# Side-chain changes in a minibinder for an MTH1187 family thiamine-binding protein

The site on this MTH1187 family thiamine-binding protein, from Methanosarcinales, poses a problem of mixed chemistry. A binder must cover nonpolar side chains on a helix and neighboring strands, while also accommodating an acidic loop and exposed backbone groups that would otherwise hydrogen-bond to water. The starting design is a helical minibinder of 74 residues.

Target sequence: MANNIITAEIQIAVLGEDNDSLSGYISSAVKALEKMNIQYQVTPMGTAIQADSIDKILDACKTAHQAILDLGVNRILTNITIDHRIKGSKEMNDKVQSVLSKL

Starting binder sequence: NYEARNAEDSREAQRLWRESPEFQRLLREAAEKGDRRSERRLVRFLERQGIDEIVAEMYAQNYVLYYRLQRDNQ

Here is the predicted structure of the unmutated complex.
Amino acid sequence: MANNIITAEIQIAVLGEDNDSLSGYISSAVKALEKMNIQYQVTPMGTAIQADSIDKILDACKTAHQAILDLGVNRILTNITIDHRIKGSKEMNDKVQSVLSKL
Amino acid sequence: NYEARNAEDSREAQRLWRESPEFQRLLREAAEKGDRRSERRLVRFLERQGIDEIVAEMYAQNYVLYYRLQRDNQ
Repeated sequence: MANNIITAEIQIAVLGEDNDSLSGYISSAVKALEKMNIQYQVTPMGTAIQADSIDKILDACKTAHQAILDLGVNRILTNITIDHRIKGSKEMNDKVQSVLSKL
Repeated sequence: NYEARNAEDSREAQRLWRESPEFQRLLREAAEKGDRRSERRLVRFLERQGIDEIVAEMYAQNYVLYYRLQRDNQ
């Protein structure tokens, strides 16, 4: 069965802050994703996201970035990598499982 | 090429996470103390391994978050 499955990885770093653990700011992005009822998984290198449309992927990435921006930080670096597979449900499924299984 | 550099640095950071007692100690310390000074020590360790400063910041911050989440999932 072919699925229109899109995976992404979002990596965020907060720069220019000295007061608190910067990983704590990134946790706000994860909490925002949790509220979106989107399939996500925190990885050592960032957060993997899966959805069935590019709009949902981009909304999730924007939401995660905005959650940190709302904390009033000085600088955010955000990398987004999107893997959009149109066909080959087995290949798409295996890739998604590989990303999720590494968590 | 940022994407190619990030991929190479990612593989090295994952290796260090699995194999380096010093990385593991620095990561644990940063996660336990929850302060920027401890995170910066991890960043500096990664830089000494040849990882770019901005990439090292990205990995340090995300590794510390990941480590805390795994421990909280008790």

All complexes described here are modeled, and every binding outcome is predicted from them rather than measured. Each variant is compared with its parent, the best design up to that point. Mutations always refer to the binder.

## The acidic loop and the target's M45

The first variant is R36K, in binder helix 3, where arginine lies against the target's D18 and L22. By the model's reckoning, it is a weaker binder than the parent and is set aside. No reliable placement emerges for it, so its contacts are unknown. Lysine keeps the positive charge, which suggests that arginine's reach or flat guanidinium group also matters.

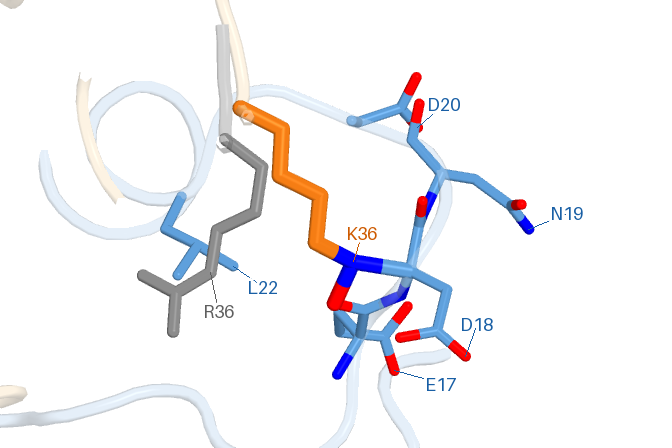
R36K beside the target's E17, D18, N19, D20 and L22, with the old side chain gray, the new one orange and target residues blue. These views use one predicted model apiece and draw its polar contacts as dashes; the text counts only contacts that most of the models share.

Q14E replaces a helix 1 glutamine that rests on the target's M45. Its predicted affinity comes out even with the parent's, and glutamine stays. Glutamate only grazes M45, so this contact probably contributes little.

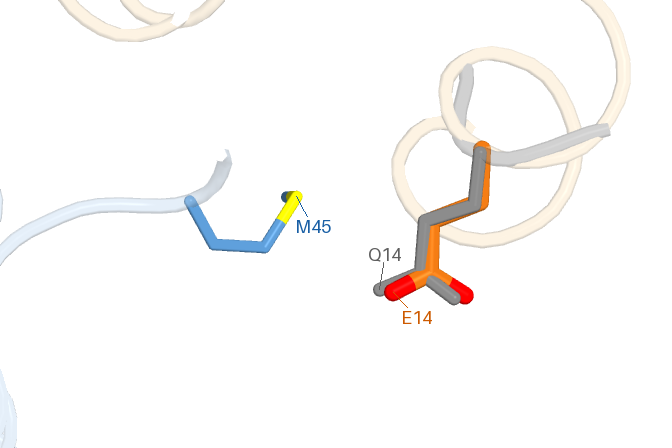
Q14E and the target's M45.

## The face of helix 4 and its flanks

L65P changes a helix 4 leucine that meets I26 and S27 on the target's helix. This variant is dropped, as it is predicted to bind far worse. The model cannot settle on a bound arrangement. Proline lacks a backbone amide hydrogen and likely distorts the helix that supplies most of the interface.

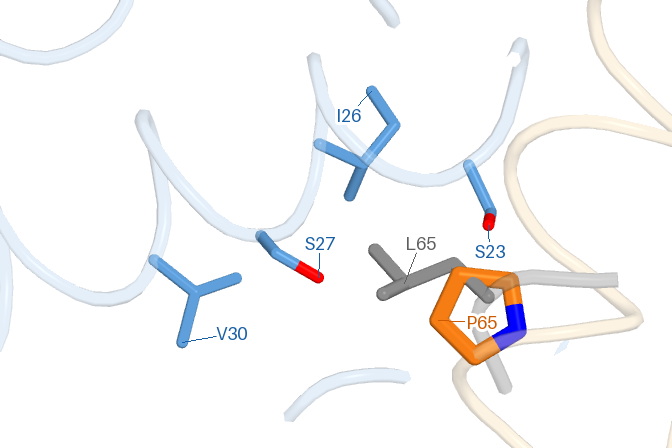
L65P opposite the target's S23, I26, S27 and V30.

N6R/L65F/Y66F combines three mutations. N6, in helix 1, has no lasting target contact, L65 meets the target's I26 and S27, and Y66 covers its V42, T43 and P44. With these changes, the binder is expected to bind more strongly, and it becomes the parent. R6 reaches the target's N79, F65 extends its coverage to V30 and V42, and F66 keeps the tyrosine's partners. The binder's Q61 loses contact with target I26. Fuller burial of the nonpolar patch is a plausible reason for the gain, but no mutation is isolated here.

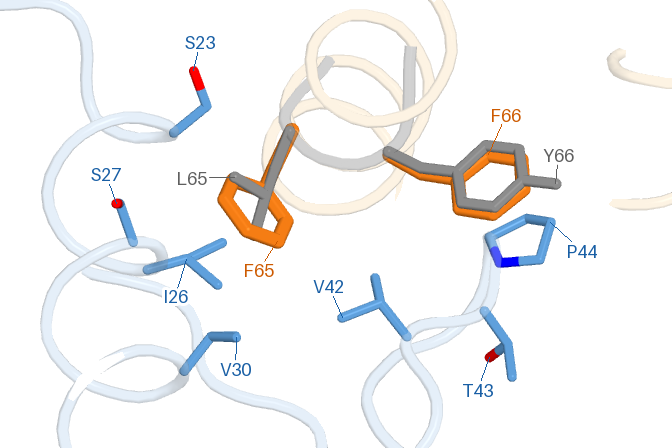
L65F and Y66F against the target's S23, I26, S27, V30, V42, T43 and P44.

R36F/Q61A removes the arginine beside the target's D18 and L22, along with a helix 4 glutamine that touches target A13 and L22 and hydrogen-bonds to the V14 backbone. The pair is neutral for predicted affinity and is not adopted. F36 lies along target residues D18 to D20, while A61 touches L22 and I26 without the hydrogen bond. The binder's N62 shifts its backbone bonding from target I12 to T43 and P44, and its E57 and M58 lose the target's L15 and L77, respectively. Gains and losses may cancel, with the flat ring perhaps standing in for guanidinium.

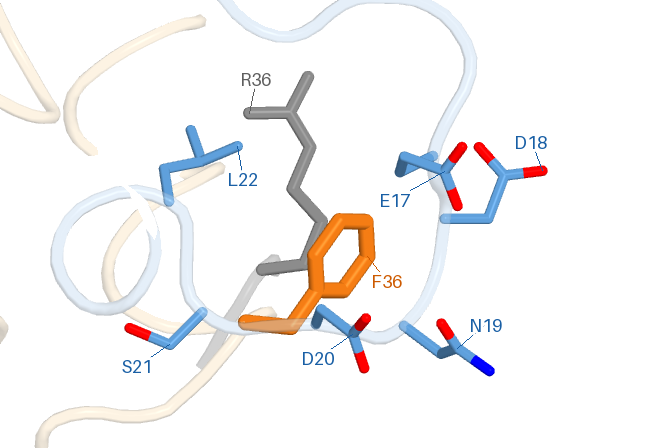
R36F beside the target's loop from E17 to D20, with S21 and L22.

V64L/F65W enlarges adjacent helix 4 residues: V64 touches the target's S23, and F65 spans its I26, S27, V30 and V42. The model rates this variant a much weaker binder, so the parent stands. Its position on the target is uncertain. Either larger side chain could crowd the target's helix.

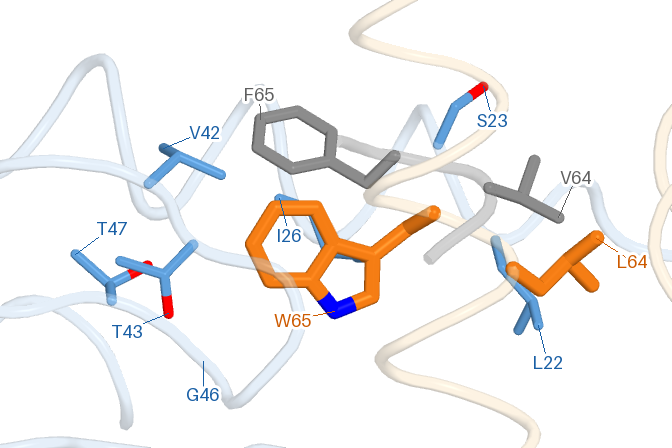
V64L and F65W near the target's L22, S23, I26, V42, T43, G46 and T47.

Y63R/L69D introduces charges in helix 4, where Y63 contacts the target's P44 and L69 its V42. Its computed affinity comes out far behind the parent's, and it is discarded. No dependable complex is obtained. Shielding a charge from water against nonpolar residues is costly, which could apply at either position.

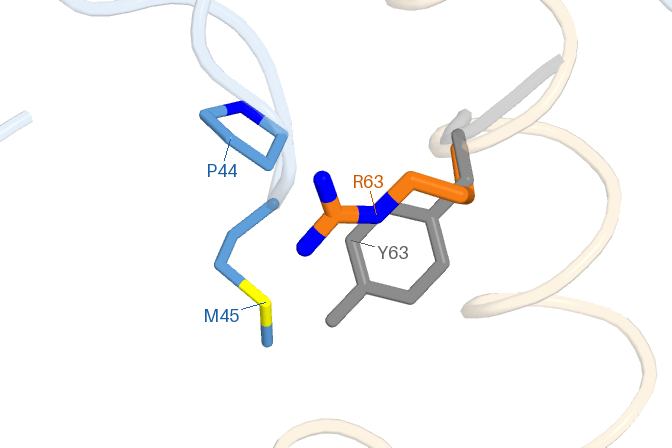
Y63R next to the target's P44 and M45.

Q14R/R36L/F65L alters the contact with target M45, the contact with D18 and L22, and the ring spanning I26, S27, V30 and V42. This variant is also dropped, with weaker binding predicted. R14 touches the target's M45 and L103, and L36 still meets D18 and L22, but L65 falls short of V30 and V42. The reduced coverage fits a preference for phenylalanine at 65, although the other mutations may contribute.

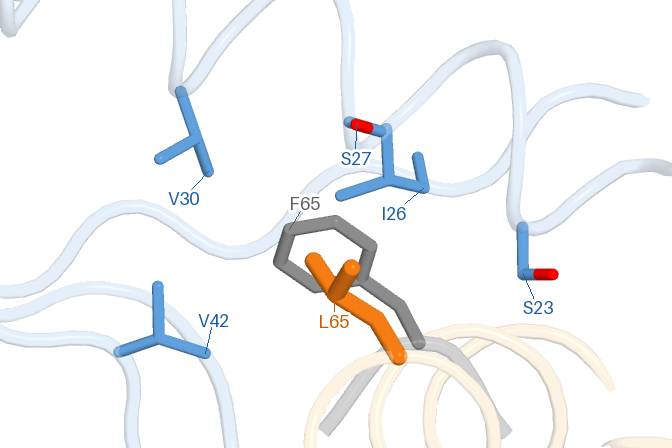
F65L facing the target's S23, I26, S27, V30 and V42.

## Helix 1 and the target's strands

Q14E returns, now in the N6R/L65F/Y66F parent, where glutamine still leans on target M45. The mutated binder is expected to bind just as strongly and is not carried forward. Glutamate holds no consistent target contact, again implying that this one is dispensable.

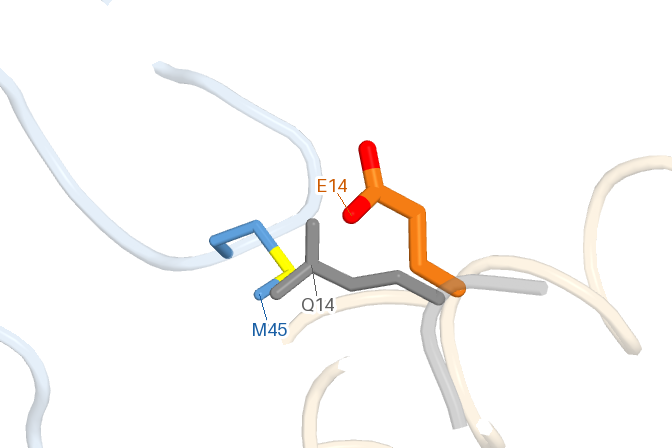
Q14E near the target's M45.

R6K exchanges the arginine that reaches the target's N79. The substitution is neutral for modeled affinity, and arginine remains. Lysine just brushes the target's Q11 and N79, so close contact from this position appears unnecessary.

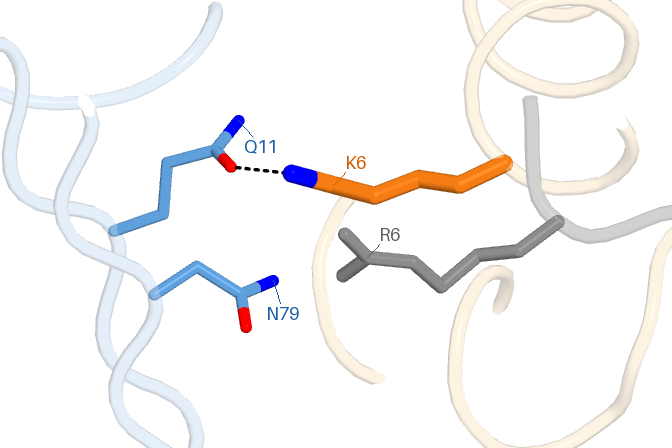
R6K with the target's Q11 and N79.

F66M replaces the helix 4 ring covering the target's V42, T43 and P44. By the model's reckoning, this is a far weaker binder, and it is rejected. The variant has no well-defined binding mode. Methionine is nonpolar but narrow and flexible, so this surface probably needs the broad, rigid face that tyrosine and phenylalanine share.

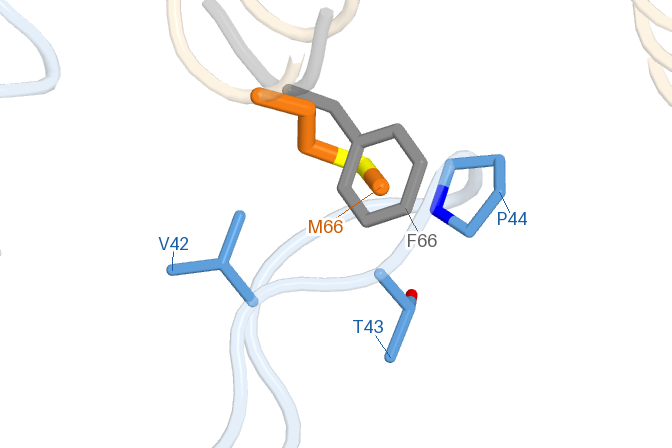
F66M over the target's V42, T43 and P44.

S10R lengthens a helix 1 serine that has no persistent target contact. Its predicted affinity comes out ahead, making it the new parent. R10 forms a salt bridge with the target's E9 and lies against M45. The binder's Y63 also gains M45, while its E39 loses a hydrogen bond to target S23. Arginine likely suits the position because its long chain can cover the methionine while delivering a charge to the glutamate.

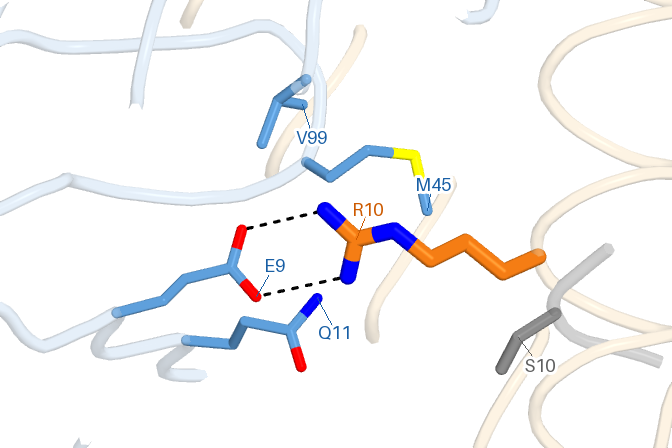
S10R among the target's E9, Q11, M45 and V99.

## The P44–M45 loop and the acidic loop

W17L changes the helix 1 tryptophan that sits on the target's P44. It is modeled as binding worse and is dropped. Leucine still touches P44, but the binder's N62 loses target M45. Proline rings stack favorably on aromatic faces, an interaction that leucine cannot reproduce.

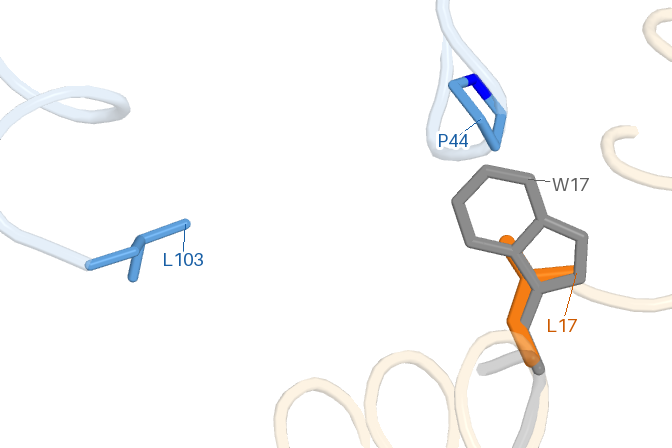
W17L with the target's P44 and L103.

R36E reverses the charge of a residue that, in this parent, contacts the target's L22. So mutated, the binder is expected to bind much less strongly, and arginine stays. E36 lies against the target's D18, and the binder's E39 loses its hold on target S21 and the S23 backbone. Repulsion from the acidic loop probably disturbs this neighboring network.

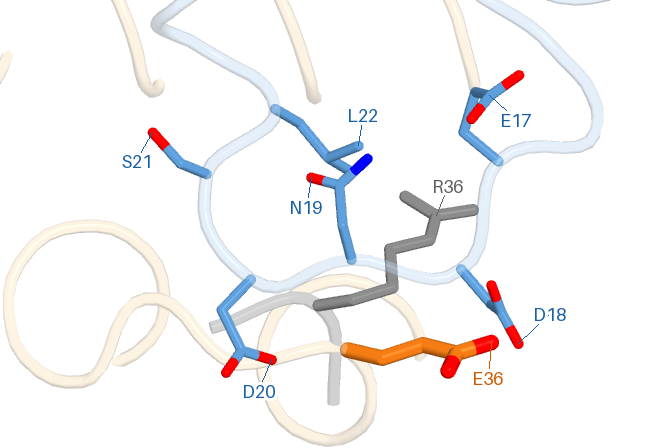
R36E beside the target's E17, D18, N19, D20, S21 and L22.

Q14E/Y63M changes a glutamine now only loosely touching target M45 and a tyrosine contacting P44 and M45. The pair enhances predicted affinity and is carried forward. E14 settles against M45, and M63 keeps the tyrosine's partners. The binder's Y59 gains a hydrogen bond to target Q11, while N62 trades the target's I12 backbone and M45 for backbone bonds to T43 and P44. A slimmer residue at 63 may let helix 4 seat differently. However, Q14E was neutral only in parents lacking R10, so neither mutation can be credited alone.

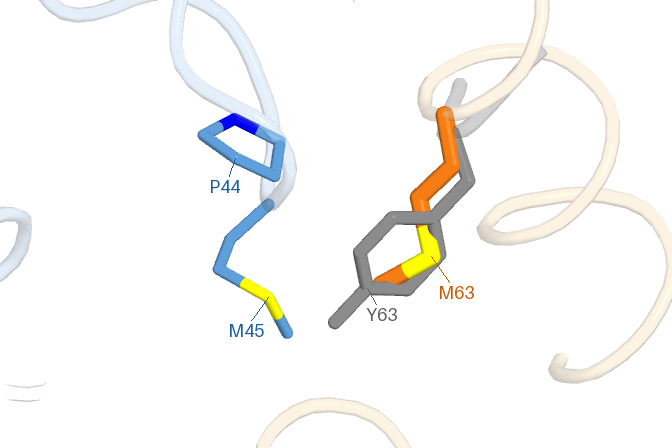
Y63M against the target's P44 and M45.

R10Q replaces the arginine that pairs with the target's E9 and covers M45. The model makes this variant a far weaker binder, and the parent is retained. Glutamine only skims target Q11 and M45. The binder's Y59 loses its bond to Q11, and N62 reverts to the target's I12 backbone. New hydrogen bonds from binder R18 to the target's L103 backbone and from E39 to S23 evidently do not compensate. This supports an important role for the salt bridge.

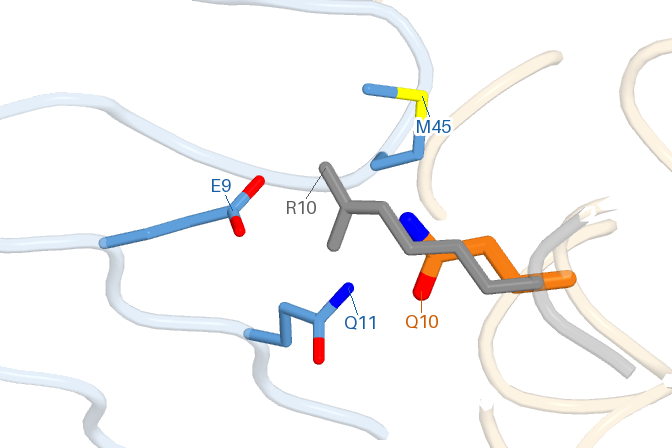
R10Q near the target's E9, Q11 and M45.

## Helix 3 and the contacts around P44

L46M alters a helix 3 leucine with no regular target contact. Its computed affinity comes out ahead, and it becomes the parent. Methionine makes no steady contact either, and the binder's M58 loses the target's L77 and N79. The contacts do not explain the gain, which might arise from packing within the binder.

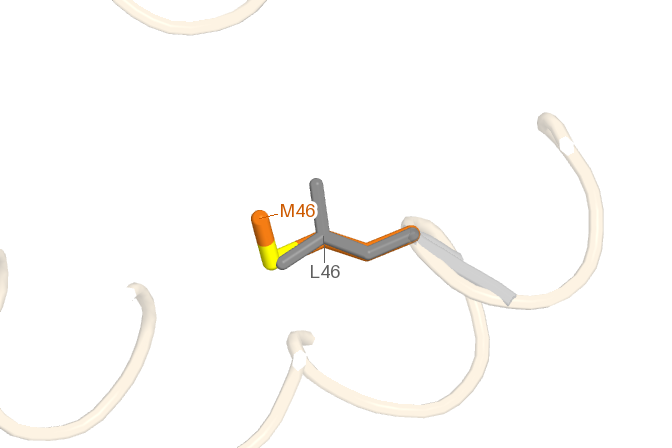
L46M, with no target residue close enough to be drawn.

Y59N/N62D/F66Q changes three helix 4 residues. Y59 hydrogen-bonds to the target's Q11 and touches M45, N62 bonds to the T43 and P44 backbone and touches G46, and F66 covers V42 to P44. This variant is dropped, since far worse binding is predicted. The model offers no trustworthy complex. Aspartate cannot donate hydrogen bonds as asparagine does, and two aromatic faces are removed, so any of the changes could be responsible.

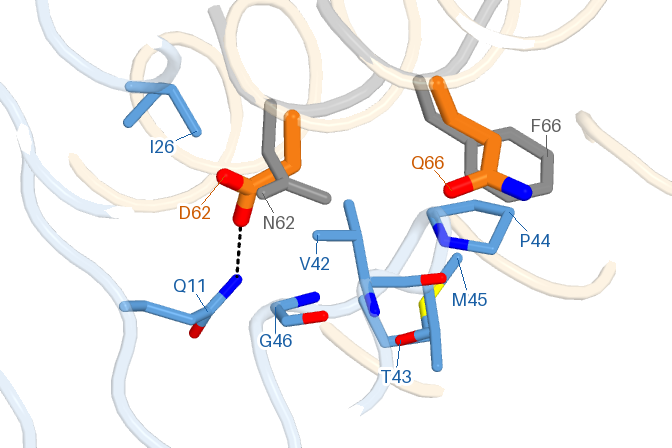
N62D and F66Q near the target's Q11, I26 and residues V42 to G46.

W17L is tried in the current parent, where tryptophan still rests on target P44. With it, the binder is expected to bind less strongly, so tryptophan is kept. Leucine again touches P44, while the binder's I54 loses target L77. The same outcome in two parents suggests that the large ring matters beyond simply making contact.

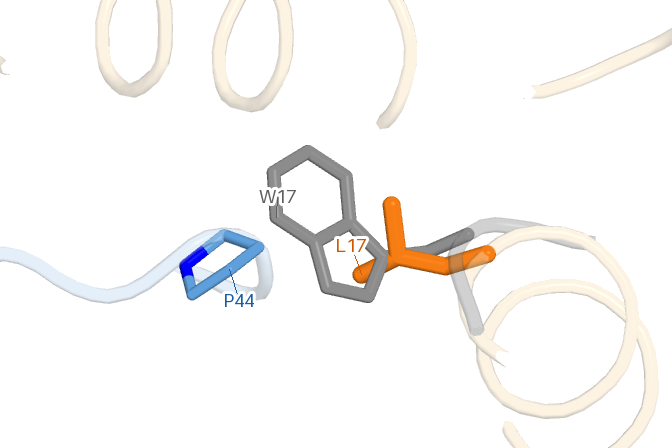
W17L and the target's P44.

## The final complex

The best design carries N6R/S10R/Q14E/L46M/Y63M/L65F/Y66F. It is predicted to bind far better than the starting design, and its interface is modeled with confidence.

Final binder sequence: NYEARRAEDRREAERLWRESPEFQRLLREAAEKGDRRSERRLVRFMERQGIDEIVAEMYAQNMVFFYRLQRDNQ

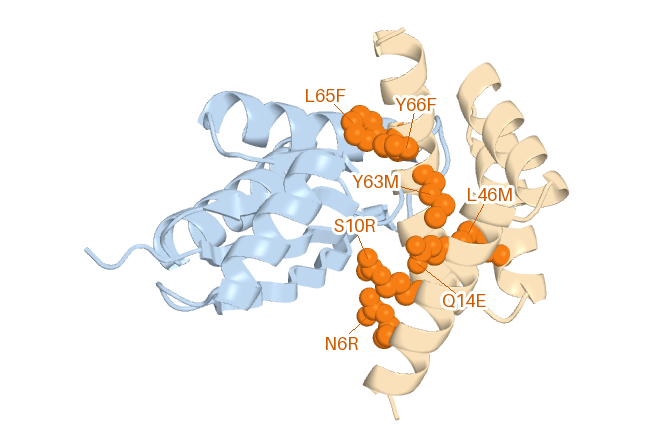
The final complex, with the target pale blue, the binder pale orange and side chains that differ from the start as orange spheres.

## What the target asks of a binder

The predictions favor an intact helix 4 with a nonpolar face. This means phenylalanine at binder position 65 for the target's I26, S27, V30 and V42, and an aromatic ring at 66 for V42 to P44. M63, V64 and L69 border these rings, while Y59, Q61 and N62 supply hydrogen bonds. These bordering and bonding residues were changed only in combination, so their individual value is less certain.

In helix 1, the predictions favor arginine at 10 for the target's E9 and M45, and tryptophan at 17 for P44. Positions 6 and 14 appear more tolerant. In helix 3, arginine at 36 suits the acidic loop, although phenylalanine is tolerated alongside Q61A. Nearby, the unmutated R40 pairs with target D18, and E39 bonds to S21 and the adjoining backbone. Methionine at 46 is favored without touching the target.

The predictions argue against proline at 65, methionine at 66, leucine at 17, glutamine at 10, and lysine or especially glutamate at 36. They also disfavor enlarging 64 and 65 together, charging 63 and 69 together, and the combined polar substitutions at 59, 62 and 66.